The target is an (S)-ureidoglycine aminohydrolase cupin domain-containing protein from Pseudomonadota.

Target sequence: MLPALLNQTAPELQPWGTPEDIGAETLEGPIAVAGLLVLGTPETAISAGYYSATRGRYRVVYPFHEHATVLEGRVTITATATGRSVTYGPGDSWVITRGEELIWSIETDIVRKFYFATTGDL

Starting antibody Fv, numbered sequentially along each chain: VH: QVQLQQSGAELVKPGASVKLSCTPSGFDILLMNIQWVKQRPEQGLEWIGRINAILGKTKYDPKFQGKATITADTSSNTAYLQLSSLTSEDTAVYYCASTEFMVPNTRGFEYWGQGTTVTVSS VL: DIEMTQSPSSLGVSVGEKVTMSCKSSQNLLSEVVNVYYLAWYQQKPGQSPKLLIYWASTRESGVPDRFTGTGSGTDFTLTISSVKAEDLAVYYCQQSIQPPYTFGAGTKLELK

Here is the predicted structure of the unmutated complex.
């Protein structure tokens, strides 16, 4: 059992670079991304972990299906296909499917999430 | 272990074009940048460019713009390097290499294909 | 373009010796956003593809022996092999990846005396 509590001190995250280093595109930066993998490896179909991004905007096409919960900060995620935007804060969750093109707008100094992802078929 | 499988050696005439392929085995091209590197003995390693297949974005060294065209076909999990208007200066080994978007990100070229020798003979 | 200058161009060694080789960039390789140096080292043996040894200036890639050590900061970087083995005879390249084009140094050839 690996808990992620809203009132818990977050673990130290490791640098993951910029949005470009994780396959995304910075629109308004600079943005640093960081994370900690707690389940799986870079090569496994299933993974879970922590992710953070600093203030800015980036475009991403999701390479996996993801459930995630925001632990800290605020992000507005816009679906480019429809223009639909949703703002997420601590305790809010999403399901995003592989192939969705989104714009992340990080509205606080940092946003942090706990996620579960799979590259497998649904 | 990720393997990048490259197409076989090419013997071509000056002025022709050639299209080289690079297929990751056991890993989705959408989870990486595919980099292309030229190696002549006298010049060492030269970065040509890269493709982010999930965003459909390329970057090139300006020296190779007009010479090189990098594409990807996500349905066949394959990236391509097309070289046009071949001259003797294009005689080299061409490598594909990858930078994974999964974590930890190194921004180093973690996996390399075996190389494709292109020989331009007049 | 960021110029990468390696020295020496070749280096003769005996098995068991400690060696160092230098890589100097024309610009600082520190990403102030991420707080890492985007500098990598590769090993290329004759007839083989390059192999990543070190990334972020000092972090060893998985499976790389701990006799390989990357150090440095700013524009000045060093690869050290604490005790050379025969299998280490190769050309070593540095590369910056802070901005495109992702340029390589010309290489340092490590060979037996």
């Amino acid at each position: 059992m690996l808990p992620a509590l809203l009132n818990q001190t977050a673990p130290e995250l490791q640098p993951w670079g910029t949005p470009e280093d994780i396959g995304a595109e910075t629109l308004e930066g600079p943005i640093a991304v960081a994370g900690l993998l707690v389940l799986g490896t870079p090569e496994t179909a299933i993974s879970a972990g922590y992710y953070s991004a600093t203030r800015g905007r980036y475009r991403v096409v999701y390479p996996f299906h993801e459930h995630a919960t925001v632990l800290e900060g605020r992000v507005t995620i816009t679906a480019t296909a429809t223009g639909r935007s949703v703002t997420y804060g601590p305790g809010d969750s999403w399901v995003i499917t592989r192939g969705e093109e989104l714009i992340w707008s990080i509205e606080t100094d940092i946003v942090r999430k706990f996620y579960f992802a799979t590259t497998g078929d649904l | 272990q990720v393997q990048l499988q490259q197409s076989g050696a090419e013997l071509v005439k000056p002025g022709a074009s050639v299209k080289l392929s690079c297929t990751p085995s056991g890993f989705d091209i959408l989870l990486m940048n595919i980099q292309w590197v030229k190696q002549r003995p006298e010049q060492g390693l030269e970065w040509i460019g890269r493709i982010n297949a999930i965003l459909g974005k390329t970057k090139y060294d300006p020296k190779f713009q007009g010479k090189a065209t990098i594409t990807a076909d996500t349905s066949s999990n394959t990236a391509y390097l097309q070289l046009s208007s071949l001259t003797s200066e294009d005689t080299a080994v061409y490598y594909c290499a990858s930078t994974e978007f999964m974590v930890p990100n190194t921004r180093g070229f973690e996996y390399w294909g075996q190389g494709t020798t292109v020989t331009v003979s007049s | 373009d960021i110029e990468m200058t390696q020295s020496p161009s070749s280096l003769g060694v005996s098995v068991g010796e400690k060696v160092t080789m230098s890589c100097k960039s024309s610009q600082n390789l520190l990403s102030e956003v991420v707080n890492v140096y985007y500098l990598a080292w590769y090993q290329q043996k004759p007839g083989q593809s390059p192999k990543l040894l070190i990334y972020w200036a000092s972090t060893r890639e998985s499976g790389v022996p701990d006799r390989f050590t990357g150090t440095g900061s700013g524009t000045d970087f060093t690869l050290t092999i604490s005790s050379v083995k025969a299998e280490d005879l190769a050309v070593y390249y540095c590369q910056q990846s802070i901005q495109p084009p992702y340029t390589f140094g010309a290489g340092t050839k490590l060979e037996l005396k």

All structures and binding outcomes here are computed predictions, and none was measured in an experiment.

## Step 1: VH 54

Q: What does VH I54V, in CDR-H2, do to predicted binding?

A: The variant is a much poorer predicted binder than the starting design. VH Ile54 rests against target Val61 and Pro63, whereas the valine version has no reliable docked position. Valine is one carbon shorter and may fail to fill this hydrophobic spot.

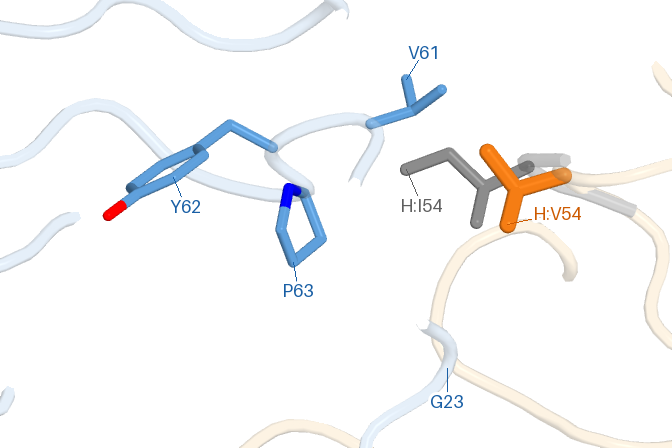
VH I54V near target Val61 and Pro63, with the old side chain gray, the new one orange and target residues blue. Only one of the repeated predictions is pictured each time, with dashes for its possible hydrogen bonds; the discussion ignores those that don't recur across predictions.

## Step 2: VL 38

Q: How does VL Y38F, in CDR-L1, fare?

A: It gives a much poorer predicted binder. VL Tyr38 hydrogen-bonds to target Asp21. Phenylalanine keeps the ring but lacks the hydroxyl, and the complex can no longer be modelled with confidence. The acidic target residue probably needs that donor.

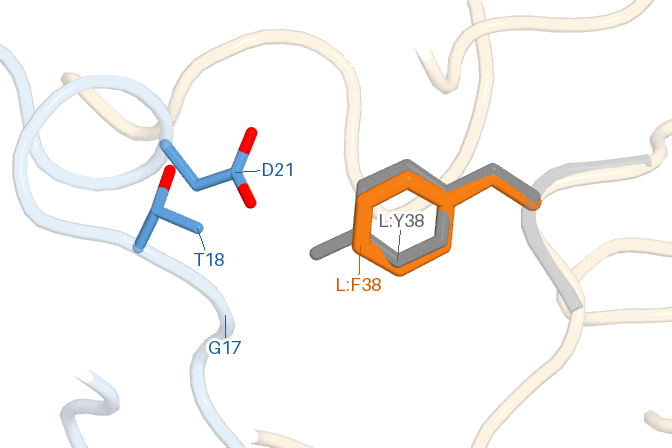
VL Y38F near target Thr18 and Asp21, with the variant laid onto the earlier design's pose.

## Step 3: VH 101

Q: What follows from VH F101A, in CDR-H3?

A: Again the result is a much poorer predicted binder. The ring of VH Phe101 lies against target Ile22 and Gly23, and with alanine the binding arrangement becomes uncertain. A methyl group likely covers too little of this surface.

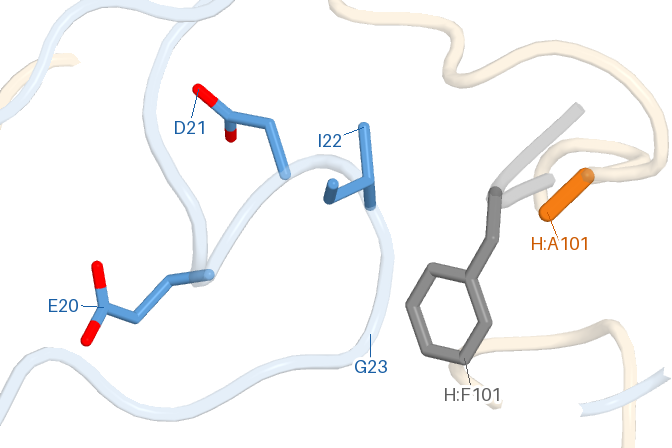
VH F101A beside target Ile22 and Gly23.

## Step 4: VH 33

Q: How does VH N33Y, in CDR-H1, compare with the starting design?

A: It is a better predicted binder and becomes the best design so far. VH Asn33 only grazes target Glu20, while the longer tyrosine packs against it and hydrogen-bonds to its backbone. The added reach plausibly explains the gain. Elsewhere, VH Pro104 settles against target Trp16 and VL Tyr38 against target Asp21, though VH Asn105 loses its hold on Asp21.

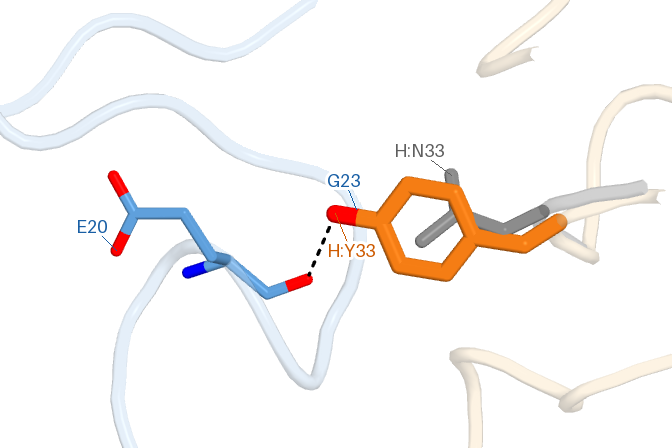
VH N33Y beside target Glu20 and Gly23.

## Step 5: VH 104

Q: With VH Tyr33 in place, what does VH P104R do in CDR-H3?

A: It makes a poorer predicted binder and is dropped. The proline's contact with target Trp16 gives way to an arginine salt bridge with target Glu43, and VH Asn105 now meets Trp16. Despite the charge pair, a long side chain may sit awkwardly at this point in the loop.

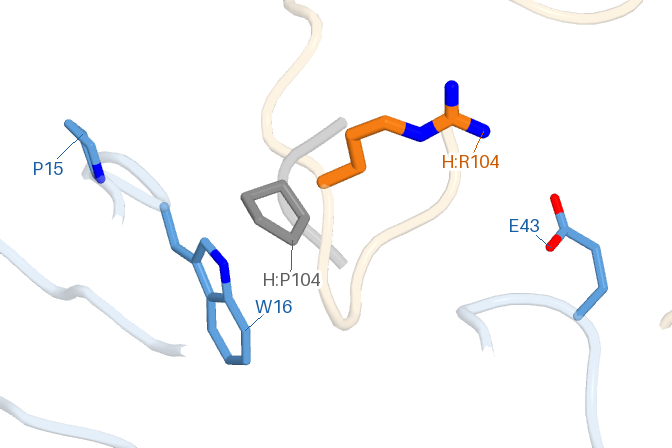
VH P104R with target Pro15, Trp16 and Glu43.

## Step 6: VH 104

Q: What about VH P104G at the same position?

A: This variant is a better predicted binder, so the glycine is kept. It gives up proline's packing on target Trp16 and only brushes target Trp16, Asp21 and Ile22. However, VH Met102 gains contact with target Pro42 and VL Val36 with target Pro15, while VL Tyr38 loses its packing on Asp21. A small, flexible residue may let its neighbours settle more comfortably.

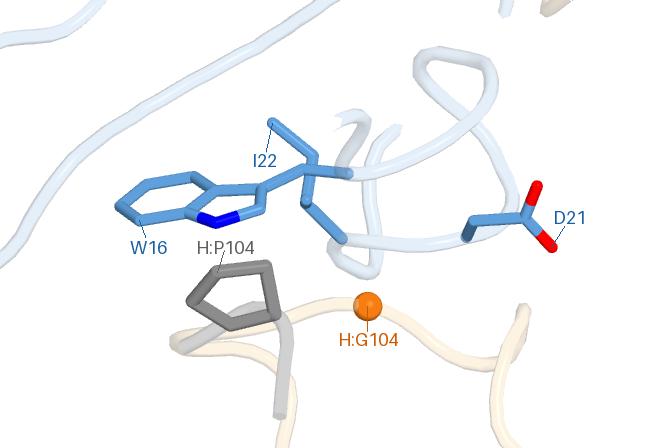
VH P104G near target Trp16, Asp21 and Ile22, with the old binder laid onto the new pose.

## Step 7: VL 38

Q: How does VL Y38Q affect the best design so far?

A: A much poorer predicted binder results. The hydrogen bond from VL Tyr38 to target Asp21 disappears, and glutamine finds no lasting partner. New contacts from VH Leu31, VL Val33 and VL Val34 do not compensate. Together with step 2, this suggests that the site needs both a donor and a ring to position it.

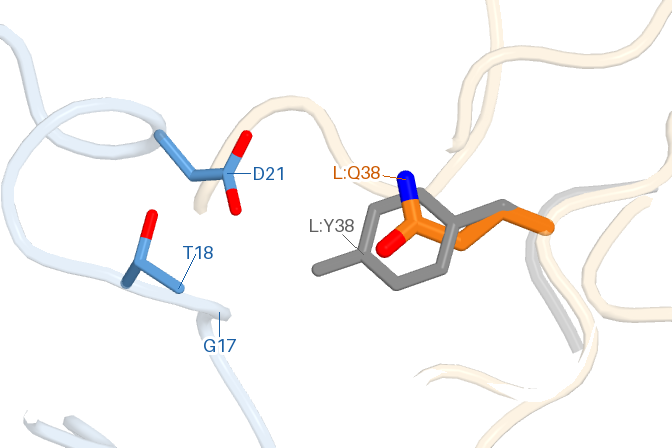
VL Y38Q near target Gly17, Thr18 and Asp21.

## Step 8: VL 36

Q: What is the effect of VL V36W, in CDR-L1?

A: The design becomes a poorer predicted binder, and valine stays. VL Val36 touches target Pro15, and tryptophan extends that contact to target Trp16 and Gly17. A few contacts appear elsewhere, including a backbone hydrogen bond from VH Met102 to target Asp21, but VL Trp56 loses Pro15. The bulky ring may crowd its neighbour, although the contacts leave the cause unsettled.

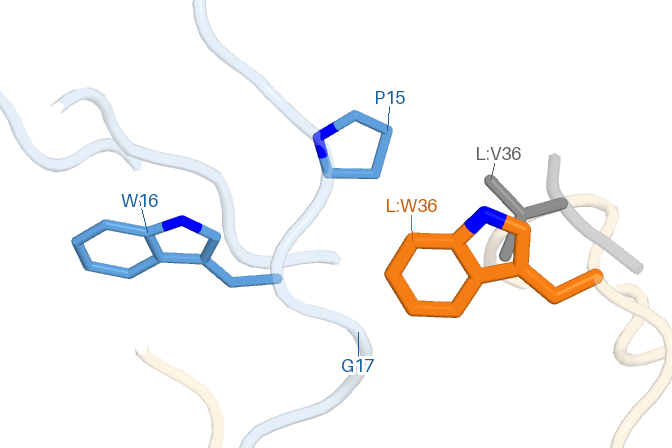
VL V36W along target Pro15, Trp16 and Gly17.

## Step 9: VH 102 and 104

Q: How does the CDR-H3 pair VH M102W/G104L perform?

A: It yields a much poorer predicted binder. VH Met102 fits against target Leu37, Pro42 and Phe64, while tryptophan keeps only Phe64 and adds target Pro63. VH Leu104 packs on Pro42, where glycine had merely skimmed target Trp16, Asp21 and Ile22. The extra bulk may distort the loop, but neither mutation can be blamed alone.

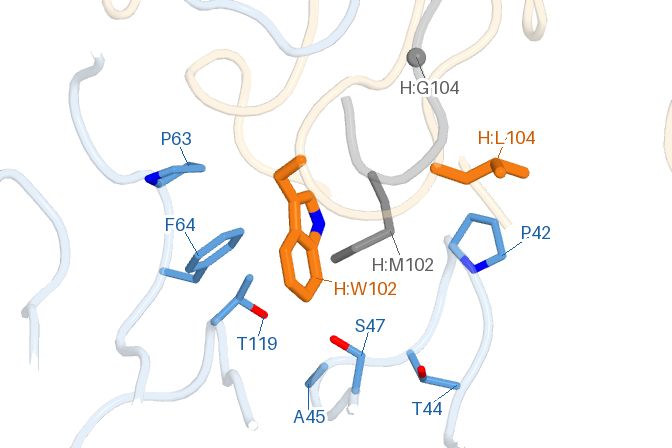
VH M102W/G104L near target Pro42, Pro63 and Phe64.

## Step 10: VL 56

Q: What happens with VL W56L, in CDR-L2?

A: The variant is about as good a predicted binder as the best design so far, and tryptophan is retained. VL Trp56 lies against target Pro15, whereas leucine makes no persistent contact. VL Tyr38 regains packing on target Asp21, and VH Glu110 comes near the like-charged target Glu43. The Pro15 contact seems dispensable in this variant.

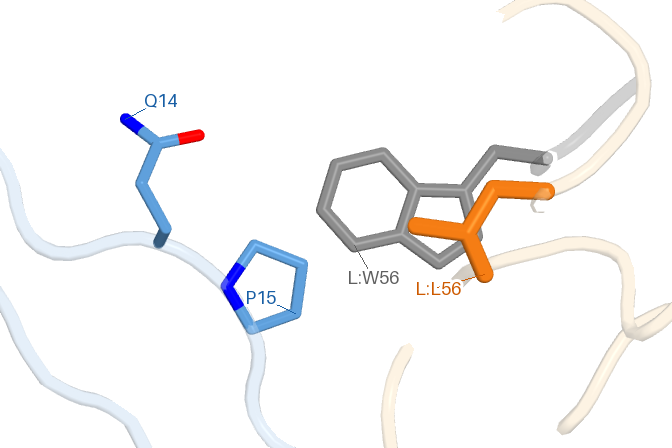
VL W56L beside target Gln14 and Pro15.

## Step 11: VH 105

Q: Where does VH N105G, in CDR-H3, leave the design?

A: It is now a better predicted binder, and the mutation carries forward. In the preceding best design, VH Asn105 again packs on target Asp21 and shares a backbone-to-backbone hydrogen bond with it. Glycine sheds the packing but keeps the bond. The backbone appears to be what matters, and glycine may make its shape easier to adopt.

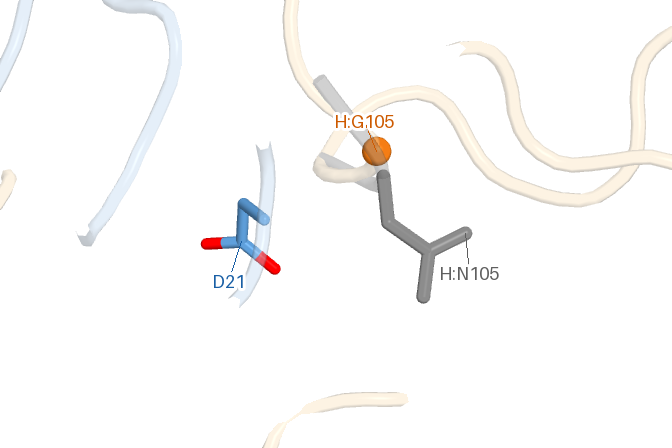
VH N105G beside target Asp21.

## Step 12: VH 52

Q: What comes of VH N52L, in CDR-H2?

A: Leucine makes a much poorer predicted binder. VH Asn52 hydrogen-bonds to the backbone of target Gly23, while the similarly sized leucine can only rest against it. This probably leaves a polar backbone group covered without a partner.

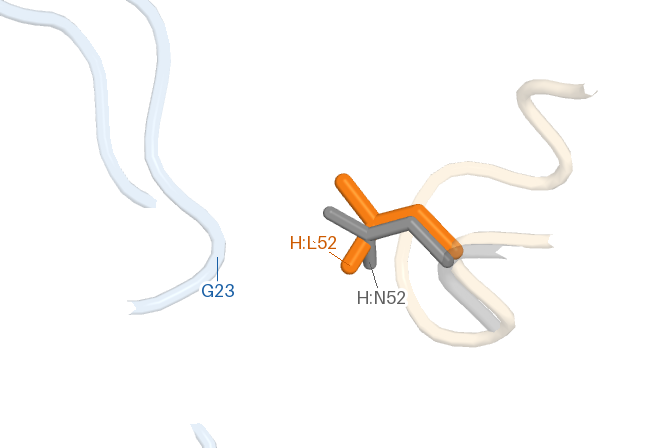
VH N52L beside target Gly23.

## Step 13: VH 102 and 104

Q: How does VH M102G/G104S compare with the best design so far?

A: It is a much poorer predicted binder. Glycine at VH 102 loses methionine's packing on target Pro42 and Phe64, and VH Ser104 only grazes target Trp16. The backbone bond from VH Gly105 to target Asp21 also goes. Lost hydrophobic contact and a shifted loop are both plausible causes, and the two mutations' effects cannot be separated.

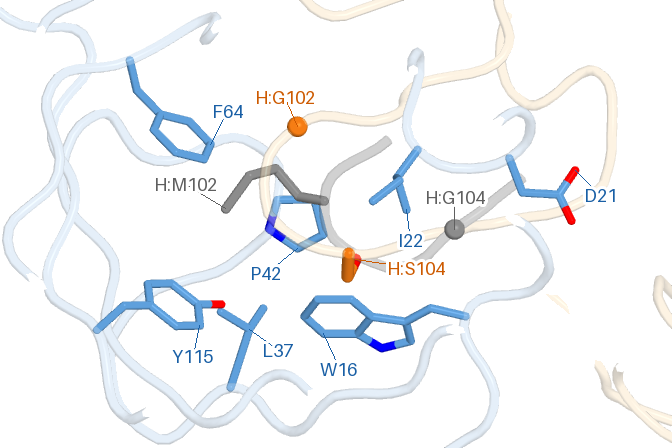
VH M102G/G104S near target Trp16, Asp21, Pro42 and Phe64.

## Step 14: VH 101 and 105

Q: What does VH F101W/G105A do in CDR-H3?

A: The pair produces a much poorer predicted binder. Beforehand, VH Phe101 covers target Ile22 and Gly23, and VH Gly105 bonds to the backbone of target Asp21. Afterwards, no dependable pose emerges. Both replacements are larger, so either or both might spoil a close fit.

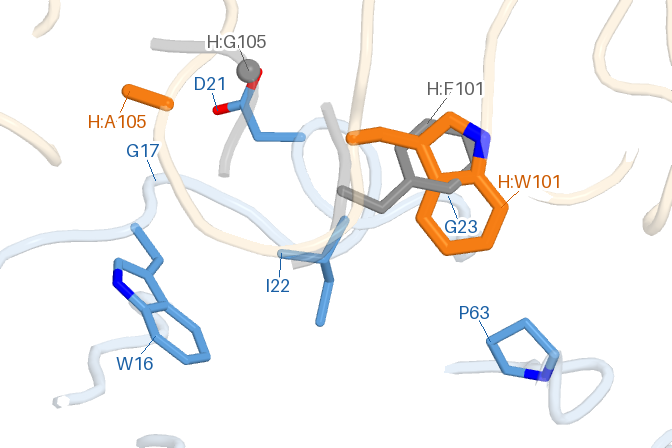
VH F101W/G105A near target Asp21, Ile22 and Gly23.

## Step 15: VL 56

Q: How does VL W56F fare?

A: It is a much poorer predicted binder. Phenylalanine barely reaches target Pro15, on which VL Trp56 packs. VH Val103 loses target Trp16, VH Thr106 trades packing on target Asp21 for a hydrogen bond, and VH Glu100 presses against target Pro42 and the like-charged Glu43. Leucine also lost Pro15 and was tolerated, albeit before VH N105G, so that loss alone does not explain the drop.

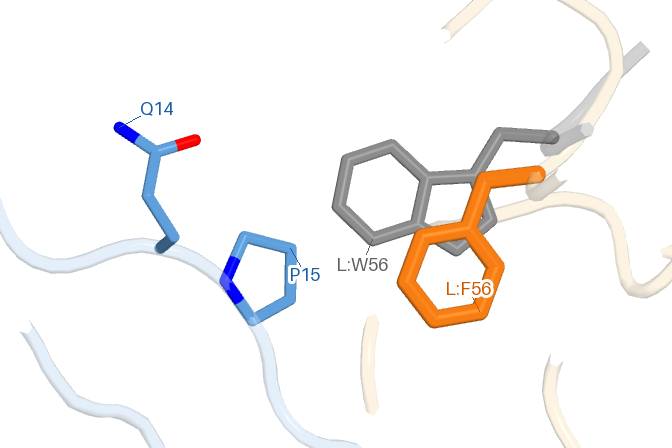
VL W56F beside target Gln14 and Pro15.

## Step 16: VH 55 and 103

Q: What is the outcome of VH L55R/V103R, in CDR-H2 and CDR-H3?

A: Together they make a better predicted binder, and both are kept. At VH 55, arginine gives up leucine's contact with target Ala24, keeps target Val61 and forms a salt bridge with target Glu25. At VH 103, it gives up valine's contacts with target Trp16 and Leu37, keeps target Pro42 and pairs with target Glu43.

Among other shifts, VH Asp28 and Leu31 gain target Thr119, while Leu31 leaves target Pro63. Matching two acidic residues with positive charges likely helps, though each arginine's share is unknown.

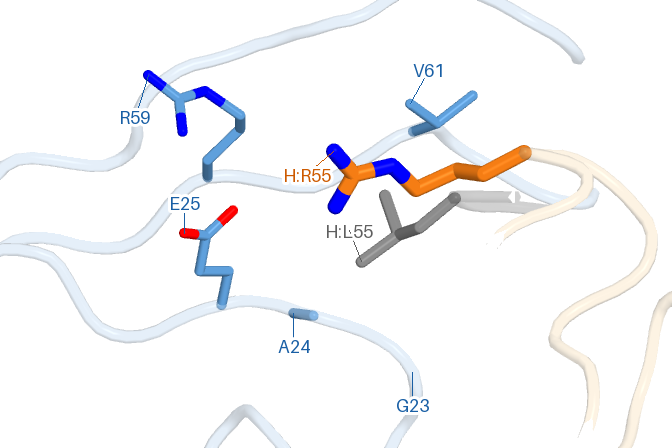
VH L55R near target Ala24, Glu25 and Val61.

## What the target wants

The best design overall carries VH N33Y/L55R/V103R/P104G/N105G with VL unchanged. It is a much better predicted binder than the start, with a confidently modelled interface.

Final sequence: VH: QVQLQQSGAELVKPGASVKLSCTPSGFDILLMYIQWVKQRPEQGLEWIGRINAIRGKTKYDPKFQGKATITADTSSNTAYLQLSSLTSEDTAVYYCASTEFMRGGTRGFEYWGQGTTVTVSS VL: DIEMTQSPSSLGVSVGEKVTMSCKSSQNLLSEVVNVYYLAWYQQKPGQSPKLLIYWASTRESGVPDRFTGTGSGTDFTLTISSVKAEDLAVYYCQQSIQPPYTFGAGTKLELK

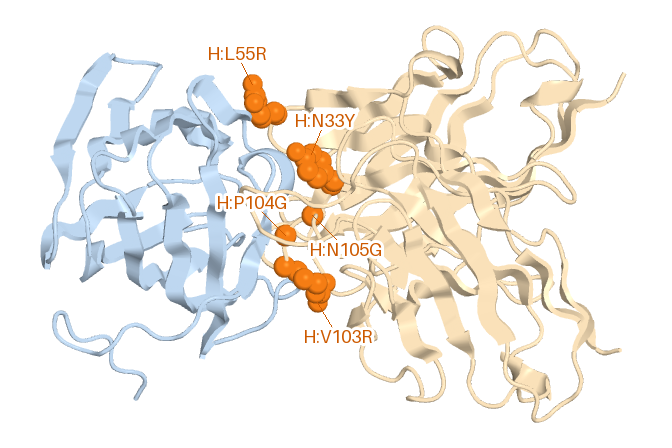
The whole final complex, with the target pale blue, the binder pale orange and side chains that differ from the start as orange spheres.

The predictions favor well-placed hydrogen bonds along target Glu20 to Gly23. VH Tyr33, Gly105 and Asn52 meet the backbone of Glu20, Asp21 and Gly23 respectively, and VL Tyr38 also bonds to Asp21.

They favor closely fitted hydrophobic side chains nearby: VH Phe101 on target Ile22 and Gly23, VH Ile54 on target Val61, and VH Met102 among target Trp16, Leu37, Pro42 and Phe64, although Met102 is only ever changed in pairs. Glycine suits VH 104 and 105, probably by freeing the loop. Positive charge appears welcome where VH Arg55 and Lys57 face target Glu25 and VH Arg103 faces target Glu43.

The predictions argue against shrinking VH Ile54 or Phe101, removing the hydrogen bonds of VH Asn52 or VL Tyr38, placing tryptophan at VL 36 or phenylalanine at VL 56, and seeking a salt bridge with arginine at VH 104.